The target is the protein required for attachment to host cells from Magnetospirillum, possibly a single domain of it.

Target sequence: MRSSHTWVCVADGARARIYRCDGPQRDLEPVLGMGVPAMGPACTGRVAGQLDRAATERRFDHLVLVGPRAVLAELESTMTAHTRTMVVGELDRDLSRASPRELTAHLCELLPH

Starting antibody Fv, numbered sequentially along each chain: VH: DVQLKQSGPGLVQPSQSLSITCTVSGFSLTDYNVHWVRQSPGKGLEWLGVIWYDGSTNYNAAFISRLTISKDNSKSQVFFKMNSLQANDTGIYYCGREDYNGIFDYWGQGTSVTVSS VL: DIQMTQTTSSLSASLGDRVTISCRASQDIASFLNWYQQKPDGTVKLLIYYASYLVSGVPSRFSGSGSGTDYSLTISNLEQEDIATYFCQQNDGGPYTFGGGTKLEIK

Computed backbone of the complex, before any changes:
């Protein structure tokens, strides 16, 4: 029996950072193995593509998006319908430099309890 | 398993060109960016440049006039070429895979380069 | 550019010791700080990312701490295989920059 996995994508249009939550009451942890640089071209489209691949590989069940409204809209318009159904929350705020602990504090109602 | 294997020469004459091939396995060059970093006695570790997943590049300003990075996605190879080497270019040259957000999670074994006449 | 400074270039310690390697950034880098191990044969691997997160497969005697401009890598219970040069690297802003390295030797 598999626990529900939640990922948090924090993006500002020029870079994105991915975190995971491995269960209730757990701090967010950075995810390695995603190959999208903060300063690469077409960052939003690339991030959406990596999230789509991770969704297909069942690396998460739920997705929370954090960033400026325009960036979130672009991510959601670019990702597949399958990945979009996994989005369970959004926070319209630029937290690209926030720590995992600060992110957890801002996202308390969106993360598993 | 993720691997980056480097080739290229160990000894280069002054003013000659250095060519290194970084052959990758365990991941696709269309999914990840590859950076080049060198280690020299005078300047320690120094970032040289990047080739992004889409084939575009960015170079350290100090090297832009003599450095070219390219790749062949189908052969899983990244090519590093630097012209006009001088004695202070002696060092160990590495290719590295960029994980998300500028973390270099896997490195090539390094190519030791000595510039002497 | 963000300058990374490791003021200790060489450190000698005995097996079983706890050692701490320091790294300072020229500005607040918000814990976007990674640690690498370079073995004597030149091979490099990532040990720690985001200041304190241990890479899977790295021994738990390695730990990282710090925030703002000041960071450290701690090795508890030093072993022979830990002979290496340790580099910090910031990924807060481009270009990504490295500390000068701290060479760890067994006395």
């Amino acid at each position: 029996m598999r626990s529900s996995h939640t990922w948090v994508c924090v993006a500002d249009g020029a870079r994105a950072r991915i975190y995971r939550c491995d269960g209730p009451q757990r701090d967010l942890e950075p995810v390695l193995g995603m190959g999208v640089p903060a300063m690469g071209p077409a960052c939003t489209g690339r991030v959406a593509g990596q999230l789509d691949r991770a969704a297909t590989e069942r690396r998460f069940d739920h997705l929370v998006l954090v960033g400026p409204r325009a960036v979130l809209a672009e991510l959601e318009s670019t990702m597949t319908a399958h990945t979009r159904t996994m989005v369970v929350g959004e926070l319209d705020r630029d937290l690209s430099r926030a720590s995992p602990r600060e992110l957890t504090a801002h996202l308390c109602e969106l993360l598993p309890h | 398993d993720v691997q980056l294997k480097q080739s290229g020469p160990g000894l280069v004459q002054p003013s000659q060109s250095l060519s290194i091939t970084c052959t990758v396995s365990g991941f696709s060059l269309t999914d990840y960016n590859v950076h080049w970093v060198r280690q020299s006695p005078g300047k320690g570790l120094e970032w040289l440049g990047v080739i992004w997943y889409d084939g575009s590049t960015n170079y350290n300003a100090a090297f832009i006039s003599r450095l070219t990075i390219s790749k062949d996605n189908s052969k899983s190879q990244v090519f590093f070429k630097m012209n006009s080497l001088q004695a202070n270019d002696t060092g160990i040259y590495y290719c590295g895979r960029e994980d998300y957000n500028g973390i270099f999670d896997y490195w090539g074994q390094g190519t030791s380069v000595t510039v002497s006449s | 550019d963000i300058q990374m400074t490791q003021t200790t270039s060489s450190l000698s310690a005995s097996l079983g010791d706890r050692v701490t390697i320091s790294c300072r950034a020229s500005q607040d880098i918000a814990s976007f700080l990674n640690w690498y191990q370079q073995k004597p044969d030149g091979t490099v691997k990532l040990l720690i990312y985001y200041a304190s997160y241990l890479v899977s497969g790295v021994p738990s005697r390695f730990s990282g701490s710090g925030s703002g401009t000041d960071y450290s890598l701690t090795i508890s219970n030093l072993e022979q295989e830990d002979i290496a040069t340790y580099f910090c690297q910031q990924n807060d802003g481009g270009p990504y920059t490295f500390g000068g390295g701290t060479k760890l030797e067994i006395k």

All structures and binding effects described here are computed, not measured.

The first variant changes heavy Asn101 to Ser and light Phe32 to Leu. The asparagine, in CDR-H3, hydrogen-bonds to the backbone of target Ala16, and the phenylalanine, in CDR-L1, lies against target Arg17 and Arg97. The pair comes out behind the starting design in the prediction. The complex is too uncertain to read, though smaller side chains may support it less well.

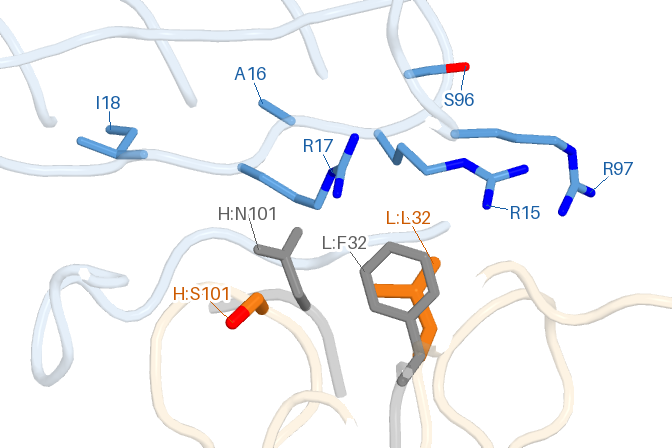
Heavy Asn101 to Ser and light Phe32 to Leu near target Ala16, Arg17 and Arg97, with old side chains gray, new ones orange and target residues blue. These views use one predicted model apiece and draw its polar contacts as dashes; the discussion ignores those that don't recur across predictions.

Heavy Asn33 to Asp, in CDR-H1, is paired with light Asn91 to Asp, in CDR-L3. The asparagines only graze target Pro37 and Arg17, respectively. The predicted effect is large and positive, and this variant becomes the incumbent. Heavy Asp33 forms a salt bridge with target Arg46, and light Asp91 makes a backbone hydrogen bond to target Arg15. Negative charge probably suits this arginine-rich surface, although neither substitution can take sole credit.

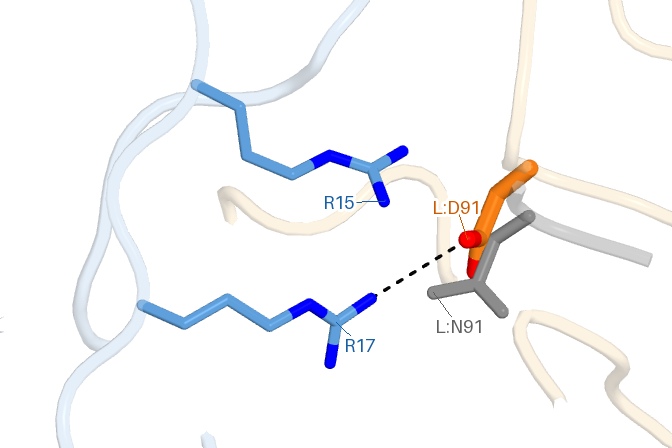
Light Asn91 to Asp beside target Arg15 and Arg17.

Next come heavy Tyr53 to His, in CDR-H2, and heavy Gly102 to Ser, in CDR-H3. The tyrosine rests against target Arg46, while the glycine brushes target Pro37. The variant ranks lower. His53 keeps the arginine contact and Ser102 hydrogen-bonds to the backbone of target Gly33 and Gly35. Heavy Asp33 loses its salt bridge, however, which may outweigh those bonds and a new bridge from heavy Asp31 to target Arg53.

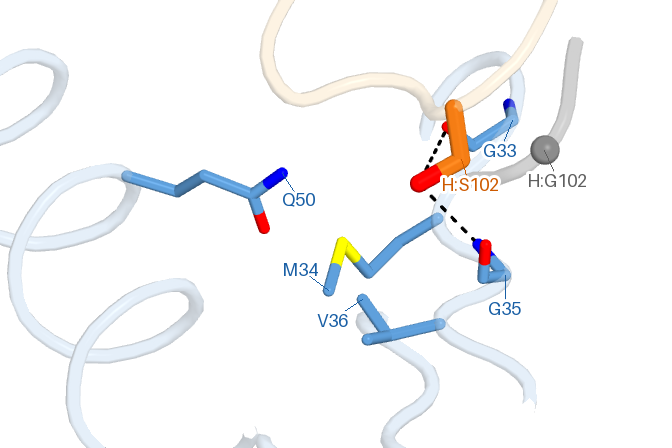
Heavy Gly102 to Ser near target Gly33 and Gly35, with the old binder laid onto the new pose.

Another variant combines heavy Asp31 to Glu, Tyr53 to Asp and Tyr100 to Asn. Asp31 and Tyr53 both contact target Arg46. Tyr100, in CDR-H3, covers that arginine and the target loop from Gly33 to Gly35, and pairs with the backbone of Val36. The prediction is essentially unchanged, so the incumbent stays. Asp53 forms a salt bridge with Arg46, and Asn100 hydrogen-bonds to Arg46 and the Gly33 backbone, but Glu31 finds no lasting partner. Polar gains may just offset the lost contacts.

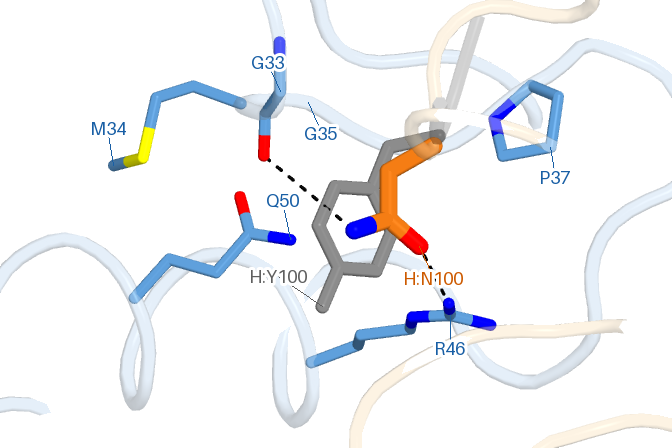
Heavy Tyr100 to Asn beside target Gly33, Met34, Gly35 and Arg46.

Heavy Asp99 to Trp and light Asp92 to Gln replace a CDR-H3 residue that hydrogen-bonds to the target Gly33 backbone and a CDR-L3 residue that forms a salt bridge with target Arg97. The calculation strongly disfavors the pair. No reliable binding geometry emerges, but removing acidic groups from a binder facing arginines is a plausible cause.

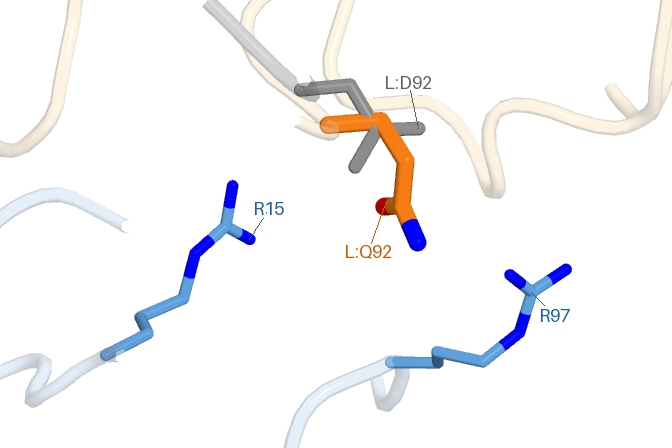
Light Asp92 to Gln near target Arg15 and Arg97.

Heavy Asp99 to Trp, again at the Gly33 contact, now accompanies light Tyr96 to Phe, whose original ring touches target Met39. This variant comes out far behind in the prediction. Trp99 meets target Leu32 and bonds to Gly33 through its backbone, while Phe96 touches Met39 and Pro37. Neighboring heavy Tyr100 loses contact with target Gly33, Gly35 and Arg46, suggesting that the bulky indole disturbs CDR-H3.

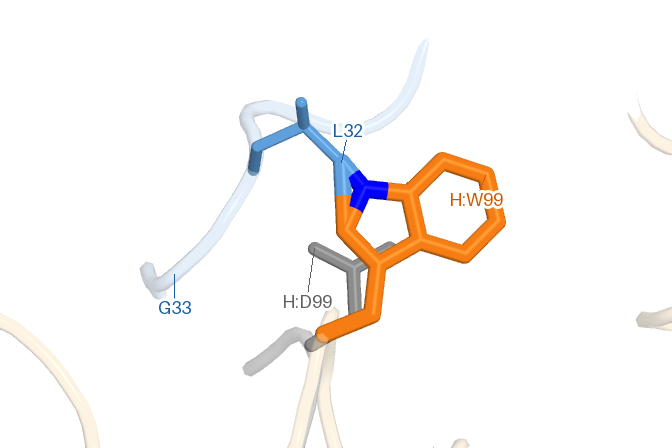
Heavy Asp99 to Trp beside target Leu32 and Gly33, with the old binder laid onto the new pose.

The next variant carries heavy Tyr53 to Asp, heavy Asn101 to Ser and light Gly94 to Leu. Tyr53 leans on target Arg46, Asn101 touches target Arg17 and bonds to the Met34 backbone, and Gly94, in CDR-L3, hardly reaches target Met39. It ranks lower. Asp53 bridges to Arg46, Ser101 makes a backbone hydrogen bond to Arg17, and Leu94 meets Met39. Heavy Trp47 and Trp52 both lose that methionine, so contacts may be traded more than added.

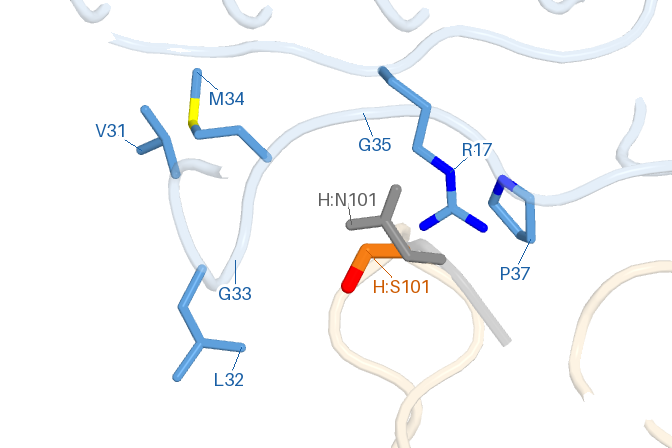
Heavy Asn101 to Ser near target Arg17 and Met34.

Heavy Tyr100 to Phe takes the hydroxyl from the ring covering target Gly33 to Gly35 and Arg46, while light Asp91 to Asn neutralizes the residue bonded to target Arg15. The predicted effect is negative. Phe100 shifts toward target Ala16, Arg17, Ile18 and Val47, and Asn91 bonds to Arg17 instead. The ring's extensive new contacts apparently fail to compensate for leaving Arg46, for the lost charge, or for both.

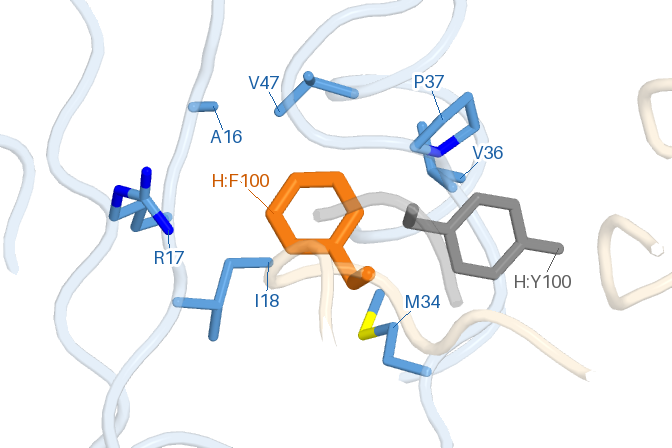
Heavy Tyr100 to Phe among target Ala16, Arg17, Ile18, Met34, Val36 and Val47.

Heavy Tyr100 to Asn is now combined with heavy Asn101 to Ser and light Gly94 to Leu. The old heavy residues contact the target's Gly33 loop, Arg46 and Arg17, and the glycine skims target Met39. The calculation favors this variant, making it the incumbent. Asn100 hydrogen-bonds to Arg46 and the Gly33 backbone while keeping the backbone pairing with Val36. Ser101 makes little contact, and Leu94 lies against Met39. Since Ser101 and Leu94 ranked lower alongside heavy Asp53, the gain probably depends on the combination, with a compact amide suiting the loop's exposed backbone.

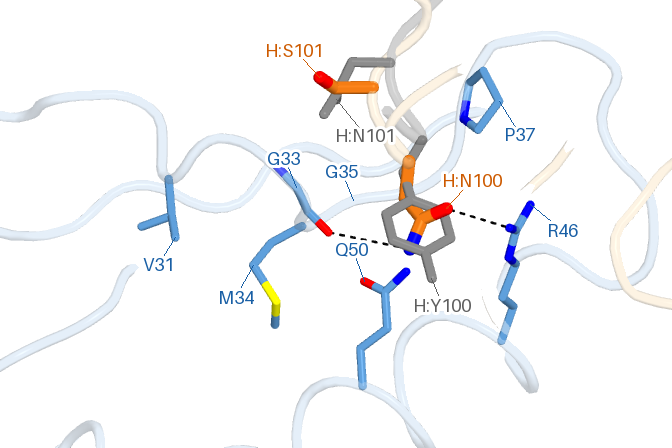
Heavy Tyr100 to Asn and Asn101 to Ser near target Gly33, Met34, Pro37 and Arg46.

Heavy Asp54 to Asn, in CDR-H2, comes with light Tyr53 to Phe, in CDR-L2. The aspartate touches target Pro41, and the tyrosine lies over target Glu29 and Pro30. The pair comes out ahead in the prediction and becomes the incumbent. Asn54 has only a faint contact with Pro41, while Phe53 keeps the tyrosine's partners and adds target Pro100. A nonpolar ring may fit well between these prolines, though its contribution is not isolated.

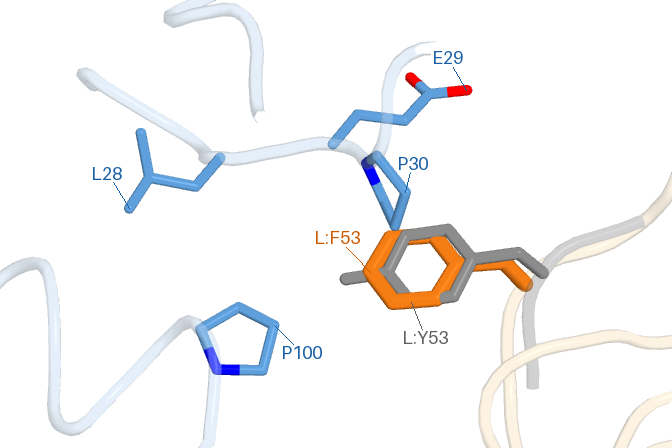
Light Tyr53 to Phe against target Glu29, Pro30 and Pro100.

Heavy Trp52 to Tyr and Ser56 to Ala both alter CDR-H2. The tryptophan spans target Pro37, Met39, Gly40 and Pro41, whereas the serine just brushes Pro41. The variant ranks lower. Tyr52 retains only Pro41 and Ala56 has no consistent contact. The smaller ring probably covers too little of this largely nonpolar loop.

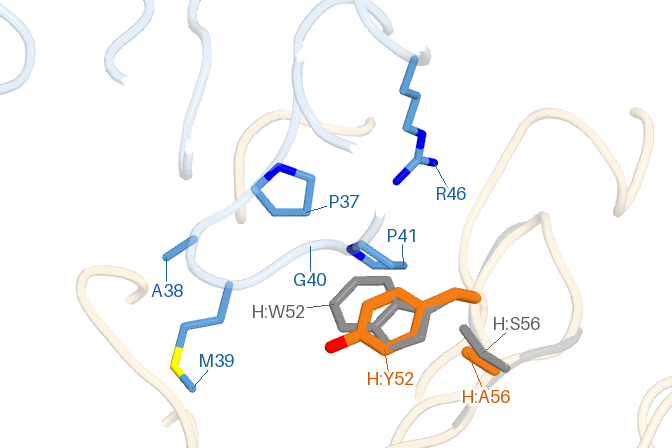
Heavy Trp52 to Tyr and Ser56 to Ala near target Pro37, Met39, Gly40 and Pro41.

Heavy Asn54 to Asp and Asn100 to Tyr restore two starting residues. Asn54 grazes target Pro41, and Asn100 hydrogen-bonds to target Gly33, Val36 and Arg46. The calculation disfavors the reversal. Asp54 touches Pro41 again, but Tyr100 turns toward target Arg17 and Ile18, and heavy Asp99 loses its backbone bond to Gly33. Breaking this hydrogen-bond network is the likely cost.

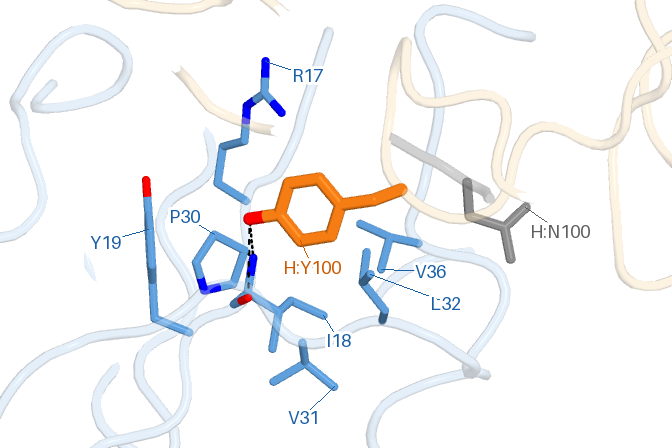
Heavy Asn100 to Tyr near target Arg17, Ile18 and Val36.

Heavy Asp31 to Glu and Ser101 to Thr join light Tyr49 to Arg. Both heavy residues make only marginal contacts, while the framework tyrosine rests on target Pro30 and Leu32. The predicted effect is strongly negative. Glu31 and Thr101 remain marginal, but Arg49 gives up Pro30 and brings positive charge close to target Arg17. Repulsion is a likely contributor, as is the loss of heavy Asp99's backbone bond.

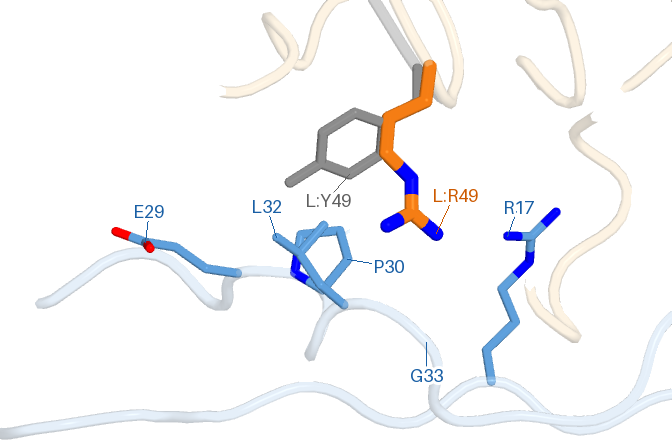
Light Tyr49 to Arg near target Arg17, Pro30 and Leu32.

Heavy Asp99 to Glu and Asn100 to Phe change adjacent residues that both bond to target Gly33, with Asn100 also holding Val36 and Arg46. This variant ranks much lower. Glu99 still hydrogen-bonds to Gly33, but Phe100 exchanges the asparagine's bonds for packing against target Arg17, Pro30, Met34 and Gly35. Keeping the charge at heavy position 99 is not enough here, perhaps because the phenyl ring cannot replace those bonds.

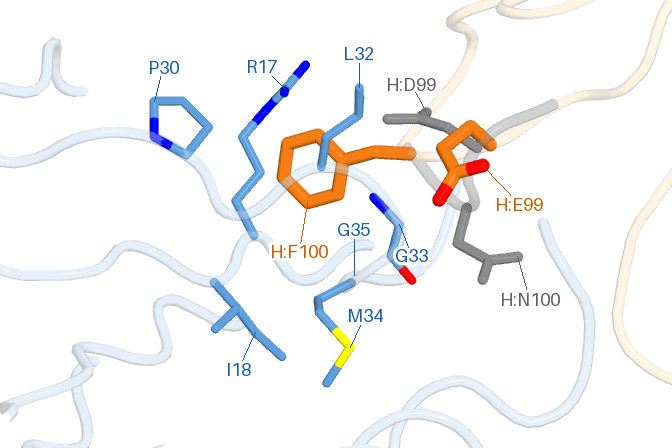
Heavy Asn100 to Phe and Asp99 to Glu near target Arg17, Pro30, Gly33 and Met34.

Heavy Asp99 to Phe is tried with light Asp28 to Gln and Phe32 to Trp, both in CDR-L1. The aspartates make backbone hydrogen bonds with target Gly33 and Arg97, respectively, and Phe32 sits against target Arg15 and Arg17. The variant falls far behind in the prediction. Its placement on the target is unreliable, so lost charge and added bulk remain only possible explanations.

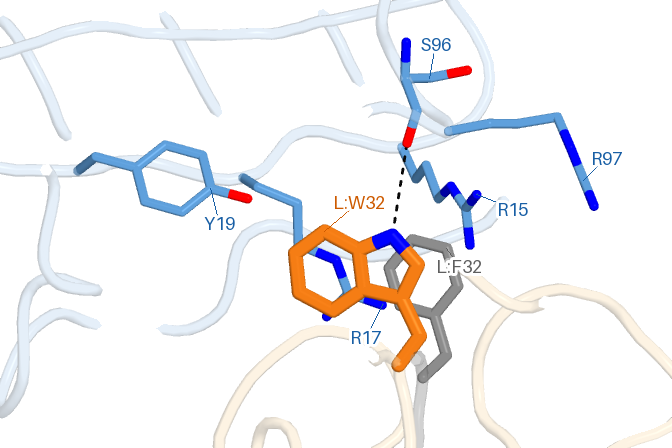
Light Phe32 to Trp near target Arg15, Arg17 and Arg97.

Heavy Trp52 to Phe and Glu98 to Gln affect two residues touching target Pro37, with the tryptophan also covering Met39 to Pro41. The calculation disfavors them by a wide margin. Gln98 keeps its contact, but Phe52 reaches only Gly40 and Pro41, and heavy Asp99's backbone bond disappears. As with tyrosine, the ring seems too small, and neutralizing Glu98 may add to the loss.

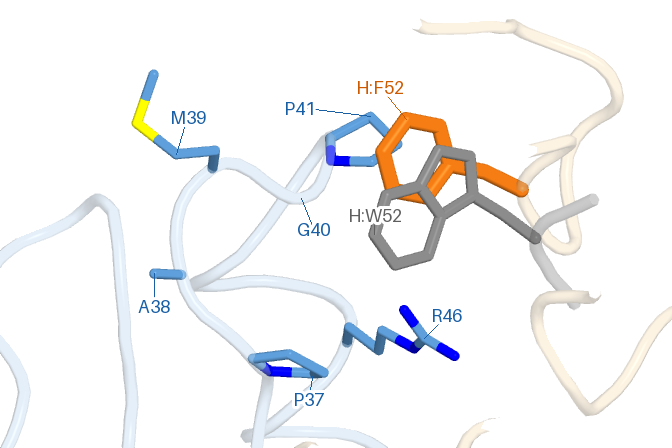
Heavy Trp52 to Phe beside target Pro37, Met39, Gly40 and Pro41.

Heavy Asp33 to Ile and light Leu94 to Lys replace the salt-bridge partner of target Arg46 and a nonpolar neighbor of target Met39. The pair ranks far lower. Lys94 still touches Met39 and adds Ala38, but Ile33 makes no stable contact, and heavy Asn100 also releases Arg46. Losing both polar links to this arginine probably accounts for much of the drop.

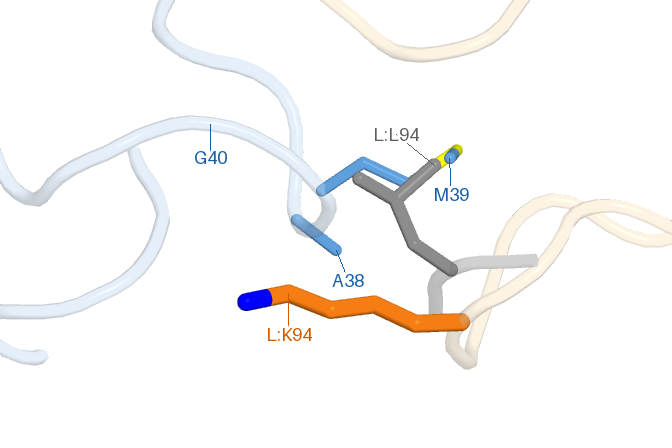
Light Leu94 to Lys beside target Ala38 and Met39.

Heavy Asn54 to Leu and Asn100 to Glu change a slight contact with target Pro41 and the residue bonded to target Gly33, Val36 and Arg46. The predicted effect is large and negative. Leu54 merely grazes target Ala42. Glu100 bonds to the Gly33 and Met34 backbone but, despite its charge, misses Arg46. The backbone bonds to Val36 and from heavy Asp99 to Gly33 also go, suggesting that fit matters more than charge here.

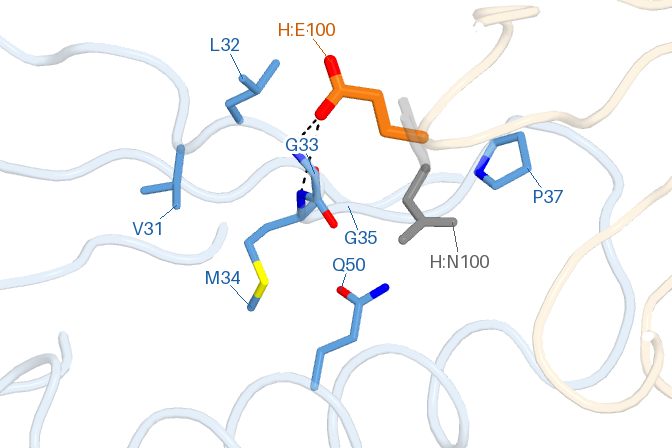
Heavy Asn100 to Glu near target Gly33 and Met34.

The best design is the incumbent carrying heavy Asp33, Asn54, Asn100 and Ser101 with light Phe53, Asp91 and Leu94. It ranks far higher than the start, and its interface is predicted with confidence.

Final sequence: VH: DVQLKQSGPGLVQPSQSLSITCTVSGFSLTDYDVHWVRQSPGKGLEWLGVIWYNGSTNYNAAFISRLTISKDNSKSQVFFKMNSLQANDTGIYYCGREDNSGIFDYWGQGTSVTVSS VL: DIQMTQTTSSLSASLGDRVTISCRASQDIASFLNWYQQKPDGTVKLLIYYASFLVSGVPSRFSGSGSGTDYSLTISNLEQEDIATYFCQQDDGLPYTFGGGTKLEIK

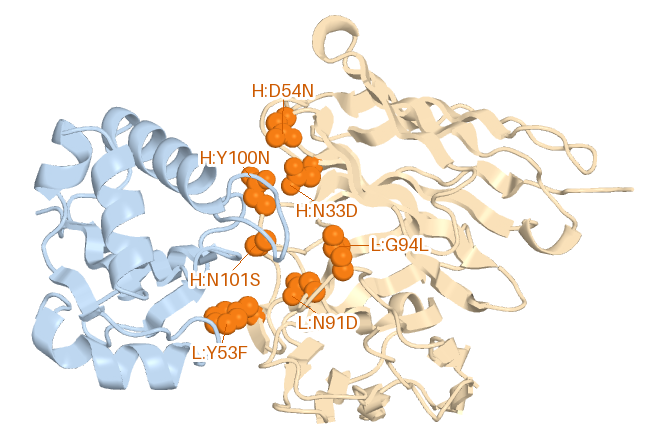
The whole final complex, with the target pale blue, the binder pale orange and side chains that differ from the start as orange spheres.

The predictions favor well-placed acidic residues facing this target's arginines: heavy Asp33 at Arg46, and light Asp28, Asp91 and Asp92 around Arg15 and Arg97. Along the target loop from Gly33 to Val36, they favor short polar side chains that allow backbone hydrogen bonding, namely heavy Asp99 and Asn100.

Around these polar contacts, the preferred residues are aromatic or nonpolar. Heavy Trp52 spans target Pro37 to Pro41, heavy Tyr53 rests on Arg46, and light Leu94 meets Met39. Light Phe32 lies against target Arg15 and Arg17, while light Tyr49 and Phe53 cover the patch around target Pro30, Leu32 and Pro100.

The calculation argues against larger residues at heavy 99, replacing heavy Asn100 with a ring or glutamate, smaller rings at heavy 52, positive charge near target Arg17, and losing the Asp33 salt bridge. Because every variant combines substitutions, these preferences are inferred from recurring patterns and modelled contacts.